The target is a Streptococcus protein containing an OmpR/PhoB-type domain, and the sequence here may cover only that domain: MDLGDLVIYHVTHEVHIGDRSLELTVKSFELLWILASNPERAFSKTELYEKVWQEEYVDDSNTLNVHIYALRQELTKYTNSNTPAIKTVWGLGYKMERPRD

The starting design is a helical minibinder of 81 residues: SNEEEEEVINKVLELVAARGEKAIEEFIEKHPKVLKDDDEIDEFQDKMYDKAKEKAKGKSVDDAKDIVEEAIEEAIEEALQ

This is the structural model for those sequences.
């Protein structure tokens, strides 16, 4: 799957931005896959957590937020204008914006 | 060591994830016109994480709460300038 310079191979859990490979935890990879597969779609924290952790979301889970921060850092580490961005939708959750093109 | 530094950073990030979100909610309620859109809120939140992560260098897990509080206070001061 491709989204700008971001390329994700779900079967092998490989992620590239251009020629560079990203090192992601299993949970961060699955979050990225869900967001990148549905660009511009706002996901609630409950929705993302339950899809990835396969258990009921409890309101005080800071685990999701930390994984999202880590993903943002990896996406911006080697970024250019063709790398998608994860945005917070305050009061709801997160979405992935399409790269500017 | 990398293992000790990683432990401190992970603890700090967990605390920022909890304390920072609450601080942003309180900030928006108290100063409803300072952060104008979702992009500015994201920048404010990311600044809290970045400051805390930088301050965690060379520190211990026992310092994590103080580090996070200081990082949040600095981010708030910068946003109000």
């Amino acid at each position: 799957m491709d989204l700008g310079d971001l390329v994700i191979y779900h079967v092998t859990h490989e992620v590239h931005i251009g020629d560079r490979s990203l090192e992601l935890t299993v949970k961060s990879f699955e979050l990225l896959w869900i967001l990148a597969s549905n660009p511009e779609r706002a996901f609630s924290k409950t929705e993302l957590y339950e899809k990835v952790w396969q258990e009921e979301y409890v309101d005080d889970s800071n685990t999701l937020n930390v994984h999202i921060y880590a993903l943002r850092q990896e996406l911006t580490k080697y970024t250019n204008s063709n790398t998608p961005a994860i945005k917070t939708v305050w009061g709801l959750g997160y979405k992935m914006e399409r790269p500017r093109d | 060591s990398n293992e000790e530094e990683e432990e401190v950073i992970n603890k700090v990030l967990e605390l920022v994830a909890a304390r920072g979100e609450k601080a942003i909610e309180e900030f928006i309620e108290k100063h409803p016109k300072v952060l104008k859109d979702d992009d500015e809120i994201d920048e404010f939140q990311d600044k809290m994480y970045d400051k805390a992560k930088e301050k965690a260098k060379g520190k211990s897990v026992d310092d994590a709460k103080d580090i996070v509080e200081e990082a949040i206070e600095e981010a708030i001061e910068e946003a109000l300038q």

The target's site combines helix residues (Lys45, Asn62, Asn65, Val66, Ile68, Tyr69, Arg72, Gln73), strand residues (Lys87, Thr88, Val89, Tyr94) and a loop bearing Trp90. All structures and outcomes below are computed predictions, not laboratory measurements. Each variant is made from, and compared with, the best design so far, called the current lead.

In which direction does predicted binding move with Glu14→His?

Prediction: Upward. In the binder's first helix, Glu14 makes a backbone hydrogen bond to the target's Asn62, whereas His14 rests against both Asn62 and Val66. A ring probably covers the nonpolar valine better than a carboxylate can. His14 is kept.

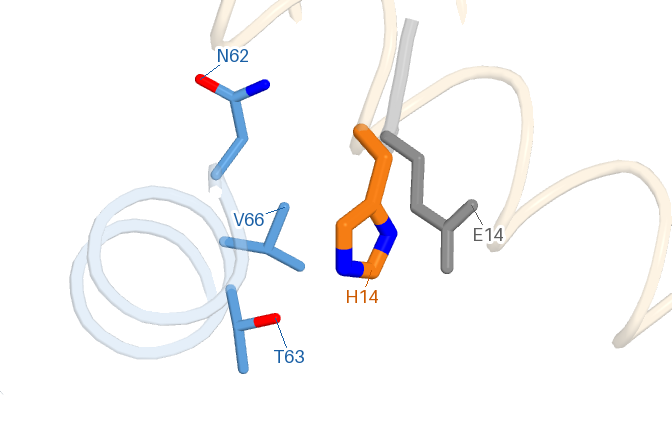
Glu14→His, with the old side chain in gray, the new one in orange and the target's Asn62, Thr63 and Val66 in blue. Only one of the repeated predictions is pictured each time, with dashes for its possible hydrogen bonds; the text counts only contacts that most of the models share.

If the Asp46→Tyr variant were built, would it be expected to beat the current lead?

Prediction: Most likely, yes, and by a wide margin. Asp46, in the binder's second helix, forms a salt bridge with the target's Arg72. Tyrosine gives that up to lie against the target's Tyr69 and Arg72 and hydrogen-bond to Gln73. Burying a broad ring beside aromatic and guanidinium groups seems worth more than the charge pair. Tyr46 is kept.

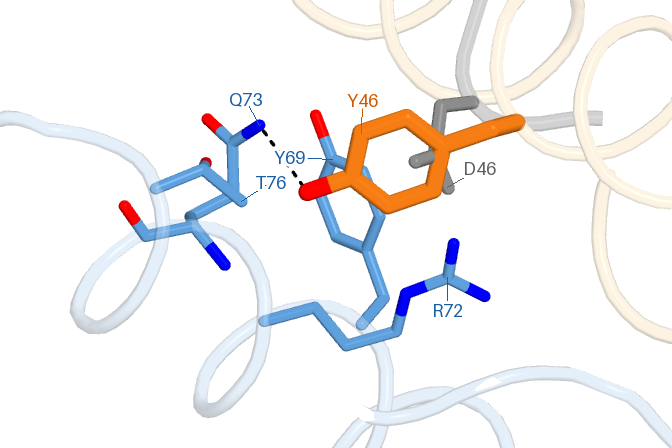
Asp46→Tyr beside the target's Tyr69, Arg72 and Gln73.

Weaker or stronger in the model: the binder with Ile41→Lys/Lys65→His?

Prediction: Weaker. In the second helix, Lys41 touches the target's Trp90 as isoleucine does, while binder position 65, in the third helix, has no lasting target contact with either residue. Hydrogen bonds from the binder's Glu21 to the target's Asn65 and from the binder's Asp50 to the target's Gln73 disappear. Either change could be responsible, and the pair is dropped.

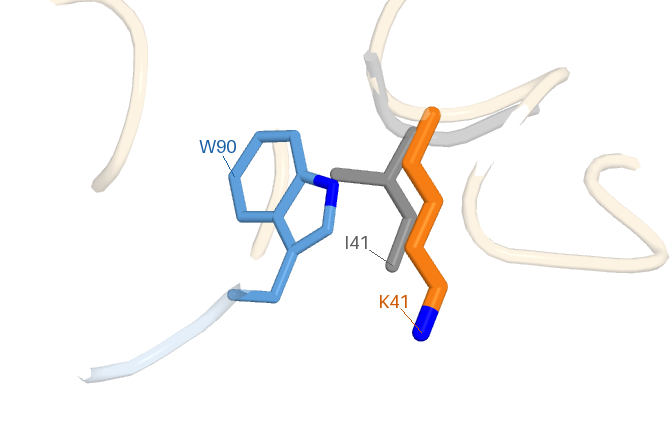
Ile41→Lys beside the target's Trp90.

Would one anticipate the Lys53→Val/Ile76→Val variant to bind less well than the current lead?

Prediction: No, comparable binding is anticipated. Lys53, in the second helix, only grazes the target's Tyr69 and Gln73. Valine settles against Tyr69, but the binder's Asp50 loses its hydrogen bond to Gln73, so the effects may cancel. Binder position 76, in the third helix, stays out of steady contact. The current lead stands.

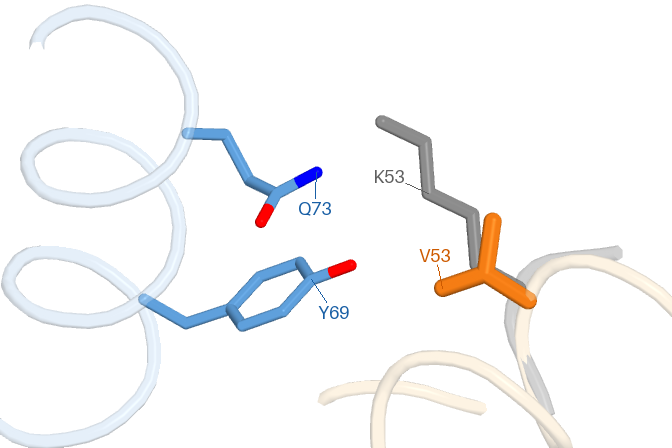
Lys53→Val near the target's Tyr69 and Gln73.

Claim: the Glu25→Asp variant and the current lead are predicted to bind about equally. True or false?

Prediction: False; the variant is modelled to bind worse. Glu25, in the first helix, just brushes the target's Trp90. Aspartate hydrogen-bonds to that tryptophan, and the binder's Gln45 gains contact with it too, so the contacts do not explain the decline. Aspartate's lower tendency to form helices is one possible cause. Glu25 stays.

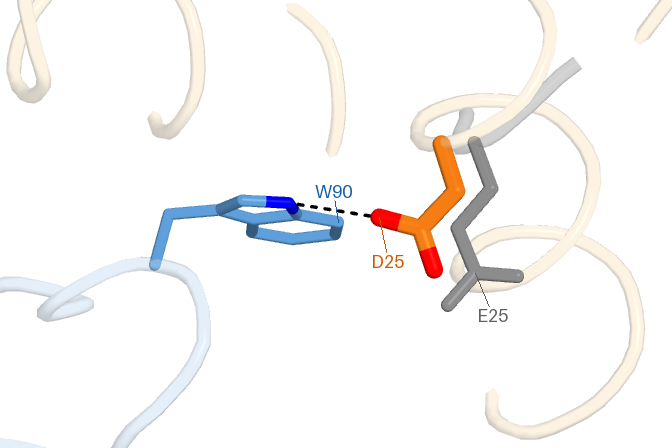
Glu25→Asp near the target's Trp90.

I need a binder predicted to be at least as good as the current lead. Does the Gln45→Tyr variant clear that bar?

Prediction: Yes, it matches it. The binder's Gln45, in the second helix, hardly reaches the target's Thr88 and Trp90, while tyrosine lies against Trp90. The binder's Asp42 and Tyr46 gain hydrogen bonds to Trp90 and Thr88 respectively, but its Glu21 loses the bond to the target's Asn65, perhaps offsetting the gains. With no clear advantage, the change is not adopted here.

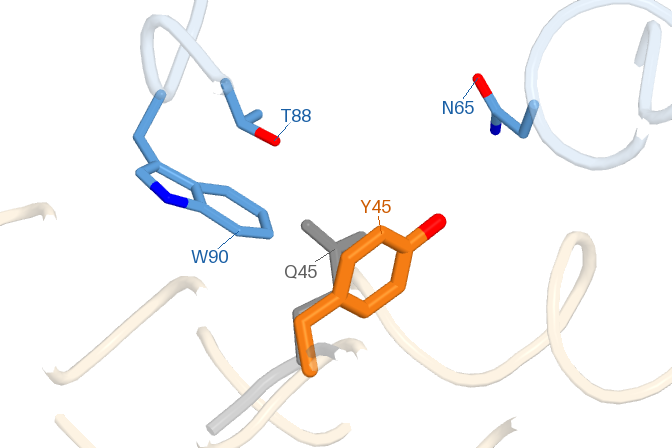
Gln45→Tyr among the target's Asn65, Thr88 and Trp90.

Which way does computed binding move with Ala17→Thr?

Prediction: Sharply downward. Ala17, in the first helix, sits in light contact with the target's Asn62, Asn65 and Val66. With threonine, the binder cannot be placed reliably on the target. A likely reading is that the helices approach too closely here for a larger, branched side chain. Ala17 stays.

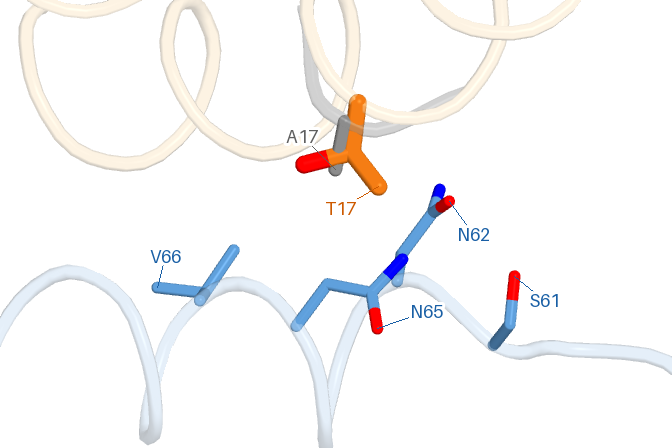
Ala17→Thr facing the target's Ser61, Asn62, Asn65 and Val66.

Assuming the Leu13→His variant were built, would it be expected to outdo the current lead?

Prediction: Probably not; it would fall far short. Leu13, in the first helix, nestles against the target's Val66 and Tyr69, and the histidine variant yields no trustworthy bound structure. A polar, rigid ring is presumably a poor substitute for leucine on this hydrophobic patch. Leu13 stays.

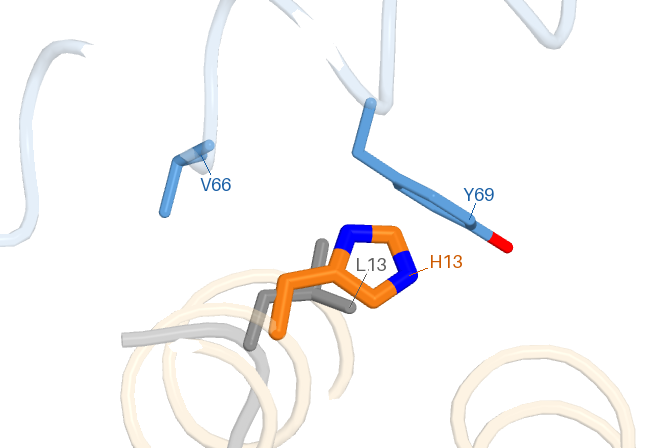
Leu13→His beside the target's Val66 and Tyr69.

Weaker or stronger, as modelled: the binder with Ile24→Thr/Gln45→Tyr?

Prediction: Stronger. Thr24, in the first helix, keeps isoleucine's contact with the target's Trp90, and Tyr45 meets the same ring from the second helix. New hydrogen bonds join the binder's Ala17 (through the backbone), Asp42 and Tyr46 to the target's Asn65, Trp90 and Thr88 respectively. The binder's Asp39 no longer sits near the target's like-charged Glu97, although its Asp50 loses the bond to Gln73. Since Tyr45 alone makes little difference, Thr24 appears to help in its company, perhaps because a smaller residue lets the helices settle around Trp90. Both changes are kept.

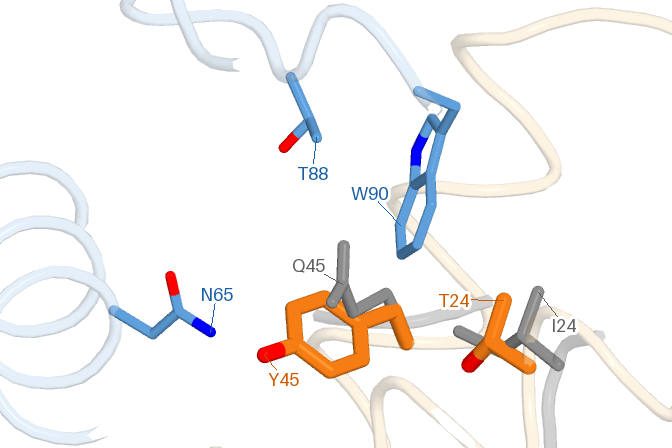
Ile24→Thr/Gln45→Tyr with the target's Asn65, Thr88 and Trp90.

Would one anticipate the Tyr49→Ile variant to bind less well than the current lead?

Prediction: Yes, much weaker binding is anticipated. Either residue at this second-helix position touches the target's Tyr69. With isoleucine, however, the binder's Leu13 parts from the target's Val66, its Ala17 from Asn62, and its Tyr46 loses the hydrogen bond to Thr88. The long, flat tyrosine may help seat the whole interface. Tyr49 stays.

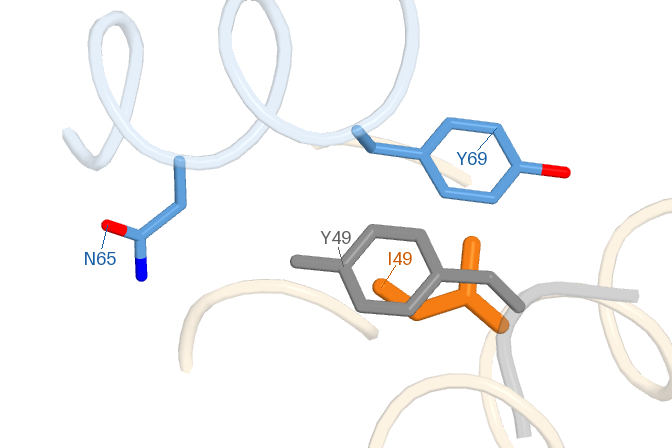
Tyr49→Ile beside the target's Asn65 and Tyr69.

Claim: the Tyr45→Gln variant and the current lead have about equal predicted binding. True or false?

Prediction: False; the variant is expected to bind worse. Glutamine still touches the target's Trp90, as the binder's Glu21 and Ile28 now do too, but the recently gained hydrogen bonds of its Ala17, Asp42 and Tyr46 vanish. This reversal isolates Tyr45: with Thr24 present it contributes, plausibly by supporting those bonds. Tyr45 stays.

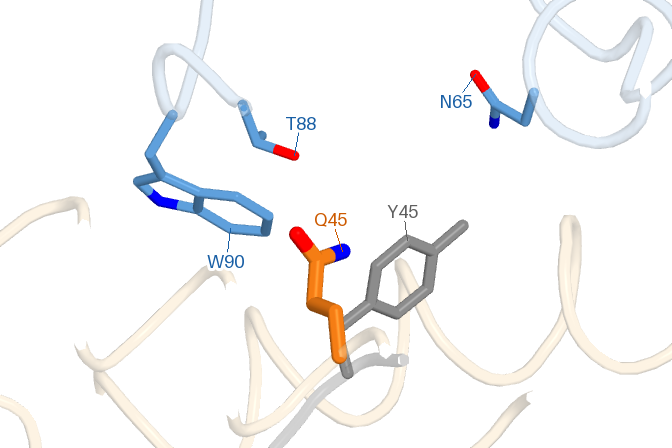
Tyr45→Gln among the target's Asn65, Thr88 and Trp90.

I need a binder expected to do at least as well as the current lead. Does the Glu40→Asp/Ile41→Lys variant qualify?

Prediction: Yes, and it surpasses it. Both changes lie in the second helix. Position 40 has no stable target contact before or after, and Lys41 takes over isoleucine's contact with the target's Trp90. The binder's Asp38 now reaches Trp90, and its Lys53 leans on the target's Tyr69. Lysine can pair favorably with an aromatic face, yet it also appears in the unsuccessful Ile41→Lys/Lys65→His variant. The partner change or the new surroundings of Trp90 may matter, so neither change earns sole credit. Both are kept.

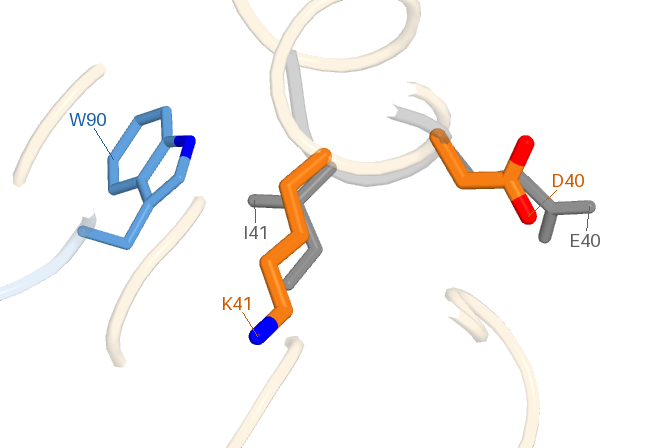
Glu40→Asp/Ile41→Lys with the target's Trp90.

In which direction does modelled binding move with Arg19→Glu?

Prediction: Nowhere; it stays about flat. Neither residue at this first-helix position engages the target consistently, which probably explains why reversing the charge is tolerated. The binder's Leu13 loses contact with the target's Val66 at no evident cost. Arg19 stays.

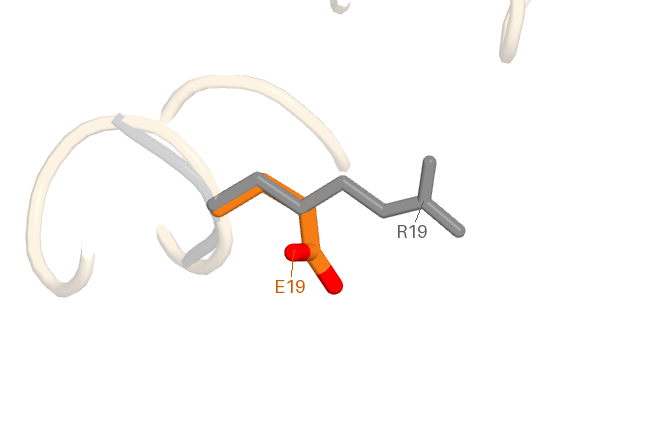
Arg19→Glu, with no target residue near enough to be drawn.

If the Ala17→Ser/Lys41→Asp variant were built, would it be expected to beat the current lead?

Prediction: Probably not; it would fall short. Ser17 keeps the backbone hydrogen bond to the target's Asn65 but lacks alanine's fit against Asn62. Asp41 still touches the target's Trp90. Elsewhere, the binder's Asp38 leaves Trp90 and its Asp42 loses both the bond to Trp90 and its packing against Thr88, although its Ile28 and Asp42 gain contact with Trp90 and Arg72 respectively. Polarity at position 17 or another acid in an already acidic stretch could be the cause. Neither change is kept.

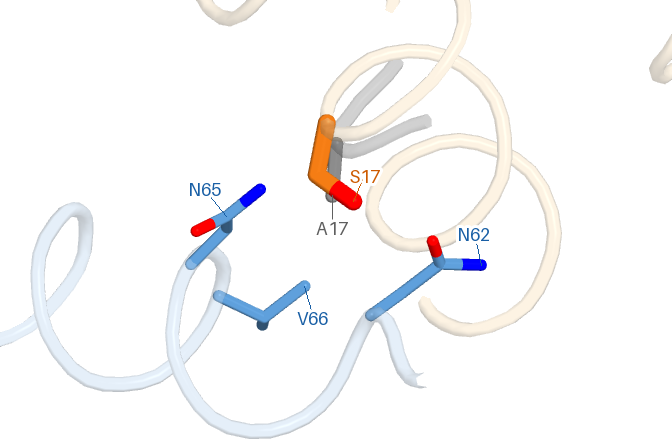
Ala17→Ser facing the target's Asn62, Asn65 and Val66.

Weaker or stronger, as computed: the binder with Tyr49→Glu?

Prediction: Far weaker. The binder's Tyr49 lies against the target's Tyr69, and with glutamate no dependable bound arrangement emerges. Since hydrophobic isoleucine also fares badly here, the aromatic ring's size and shape seem to matter beyond simple greasiness. Tyr49 stays.

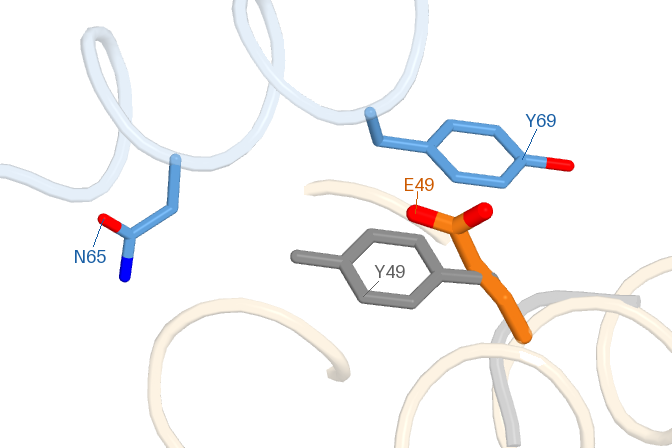
Tyr49→Glu, laid onto the earlier design's pose, beside the target's Asn65 and Tyr69.

Would one anticipate the Glu21→Ala variant to bind less well than the current lead?

Prediction: Yes, far weaker binding is anticipated. Glu21, in the first helix, forms a salt bridge with the target's Lys45 and a hydrogen bond with Asn65. Alanine makes neither and merely skims the target's Trp90, while the binder's His14 stops resting against Asn62. The glutamate probably anchors this helix, and it stays.

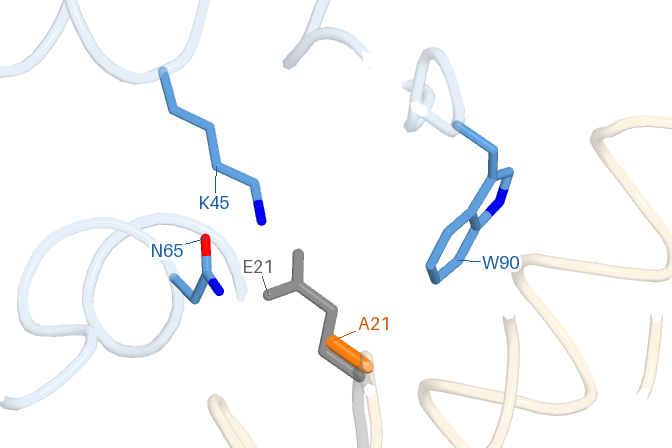
Glu21→Ala among the target's Lys45, Asn65 and Trp90.

The best design overall carries Glu14→His/Ile24→Thr/Glu40→Asp/Ile41→Lys/Gln45→Tyr/Asp46→Tyr. Its interface is modelled with confidence, and it is predicted to bind far better than the starting design.

Its sequence is: SNEEEEEVINKVLHLVAARGEKATEEFIEKHPKVLKDDDDKDEFYYKMYDKAKEKAKGKSVDDAKDIVEEAIEEAIEEALQ

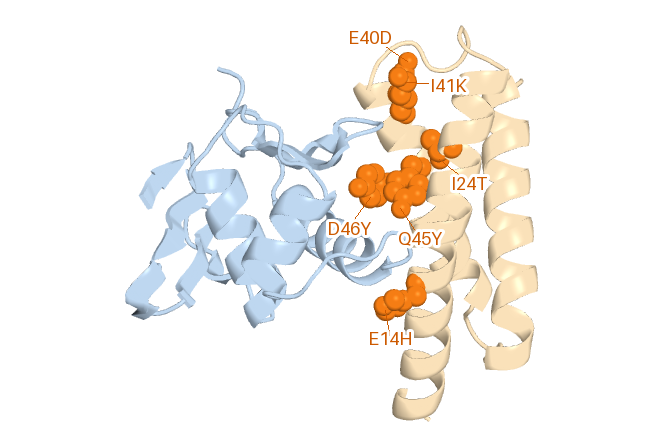
The whole final complex, with the target in pale blue, the binder in pale orange and the side chains that differ from the start as orange spheres.

Against this target, the predictions favor a binder that covers the target's Val66, Tyr69 and Trp90 with well-fitting side chains and pairs with the charges around them. On the binder's first helix, that means hydrophobic leucine at 13, a histidine ring at 14, small alanine at 17 and glutamate at 21 to meet the target's Lys45. On the second helix, they favor tyrosines at 46 and 49 against the target's Tyr69, with Tyr46 also covering Arg72.

Around the target's Trp90, they favor the binder's Tyr45 together with Thr24, and Lys41 together with Asp40. The binder's Asp39 and Asp42 form salt bridges with the target's Lys87 and Arg72, though no variant tests them. The predictions argue most strongly against branching at binder position 17, a polar ring at 13, losing the acid at 21 and losing the aromatic ring at 49, and less strongly against shortening Glu25 to aspartate.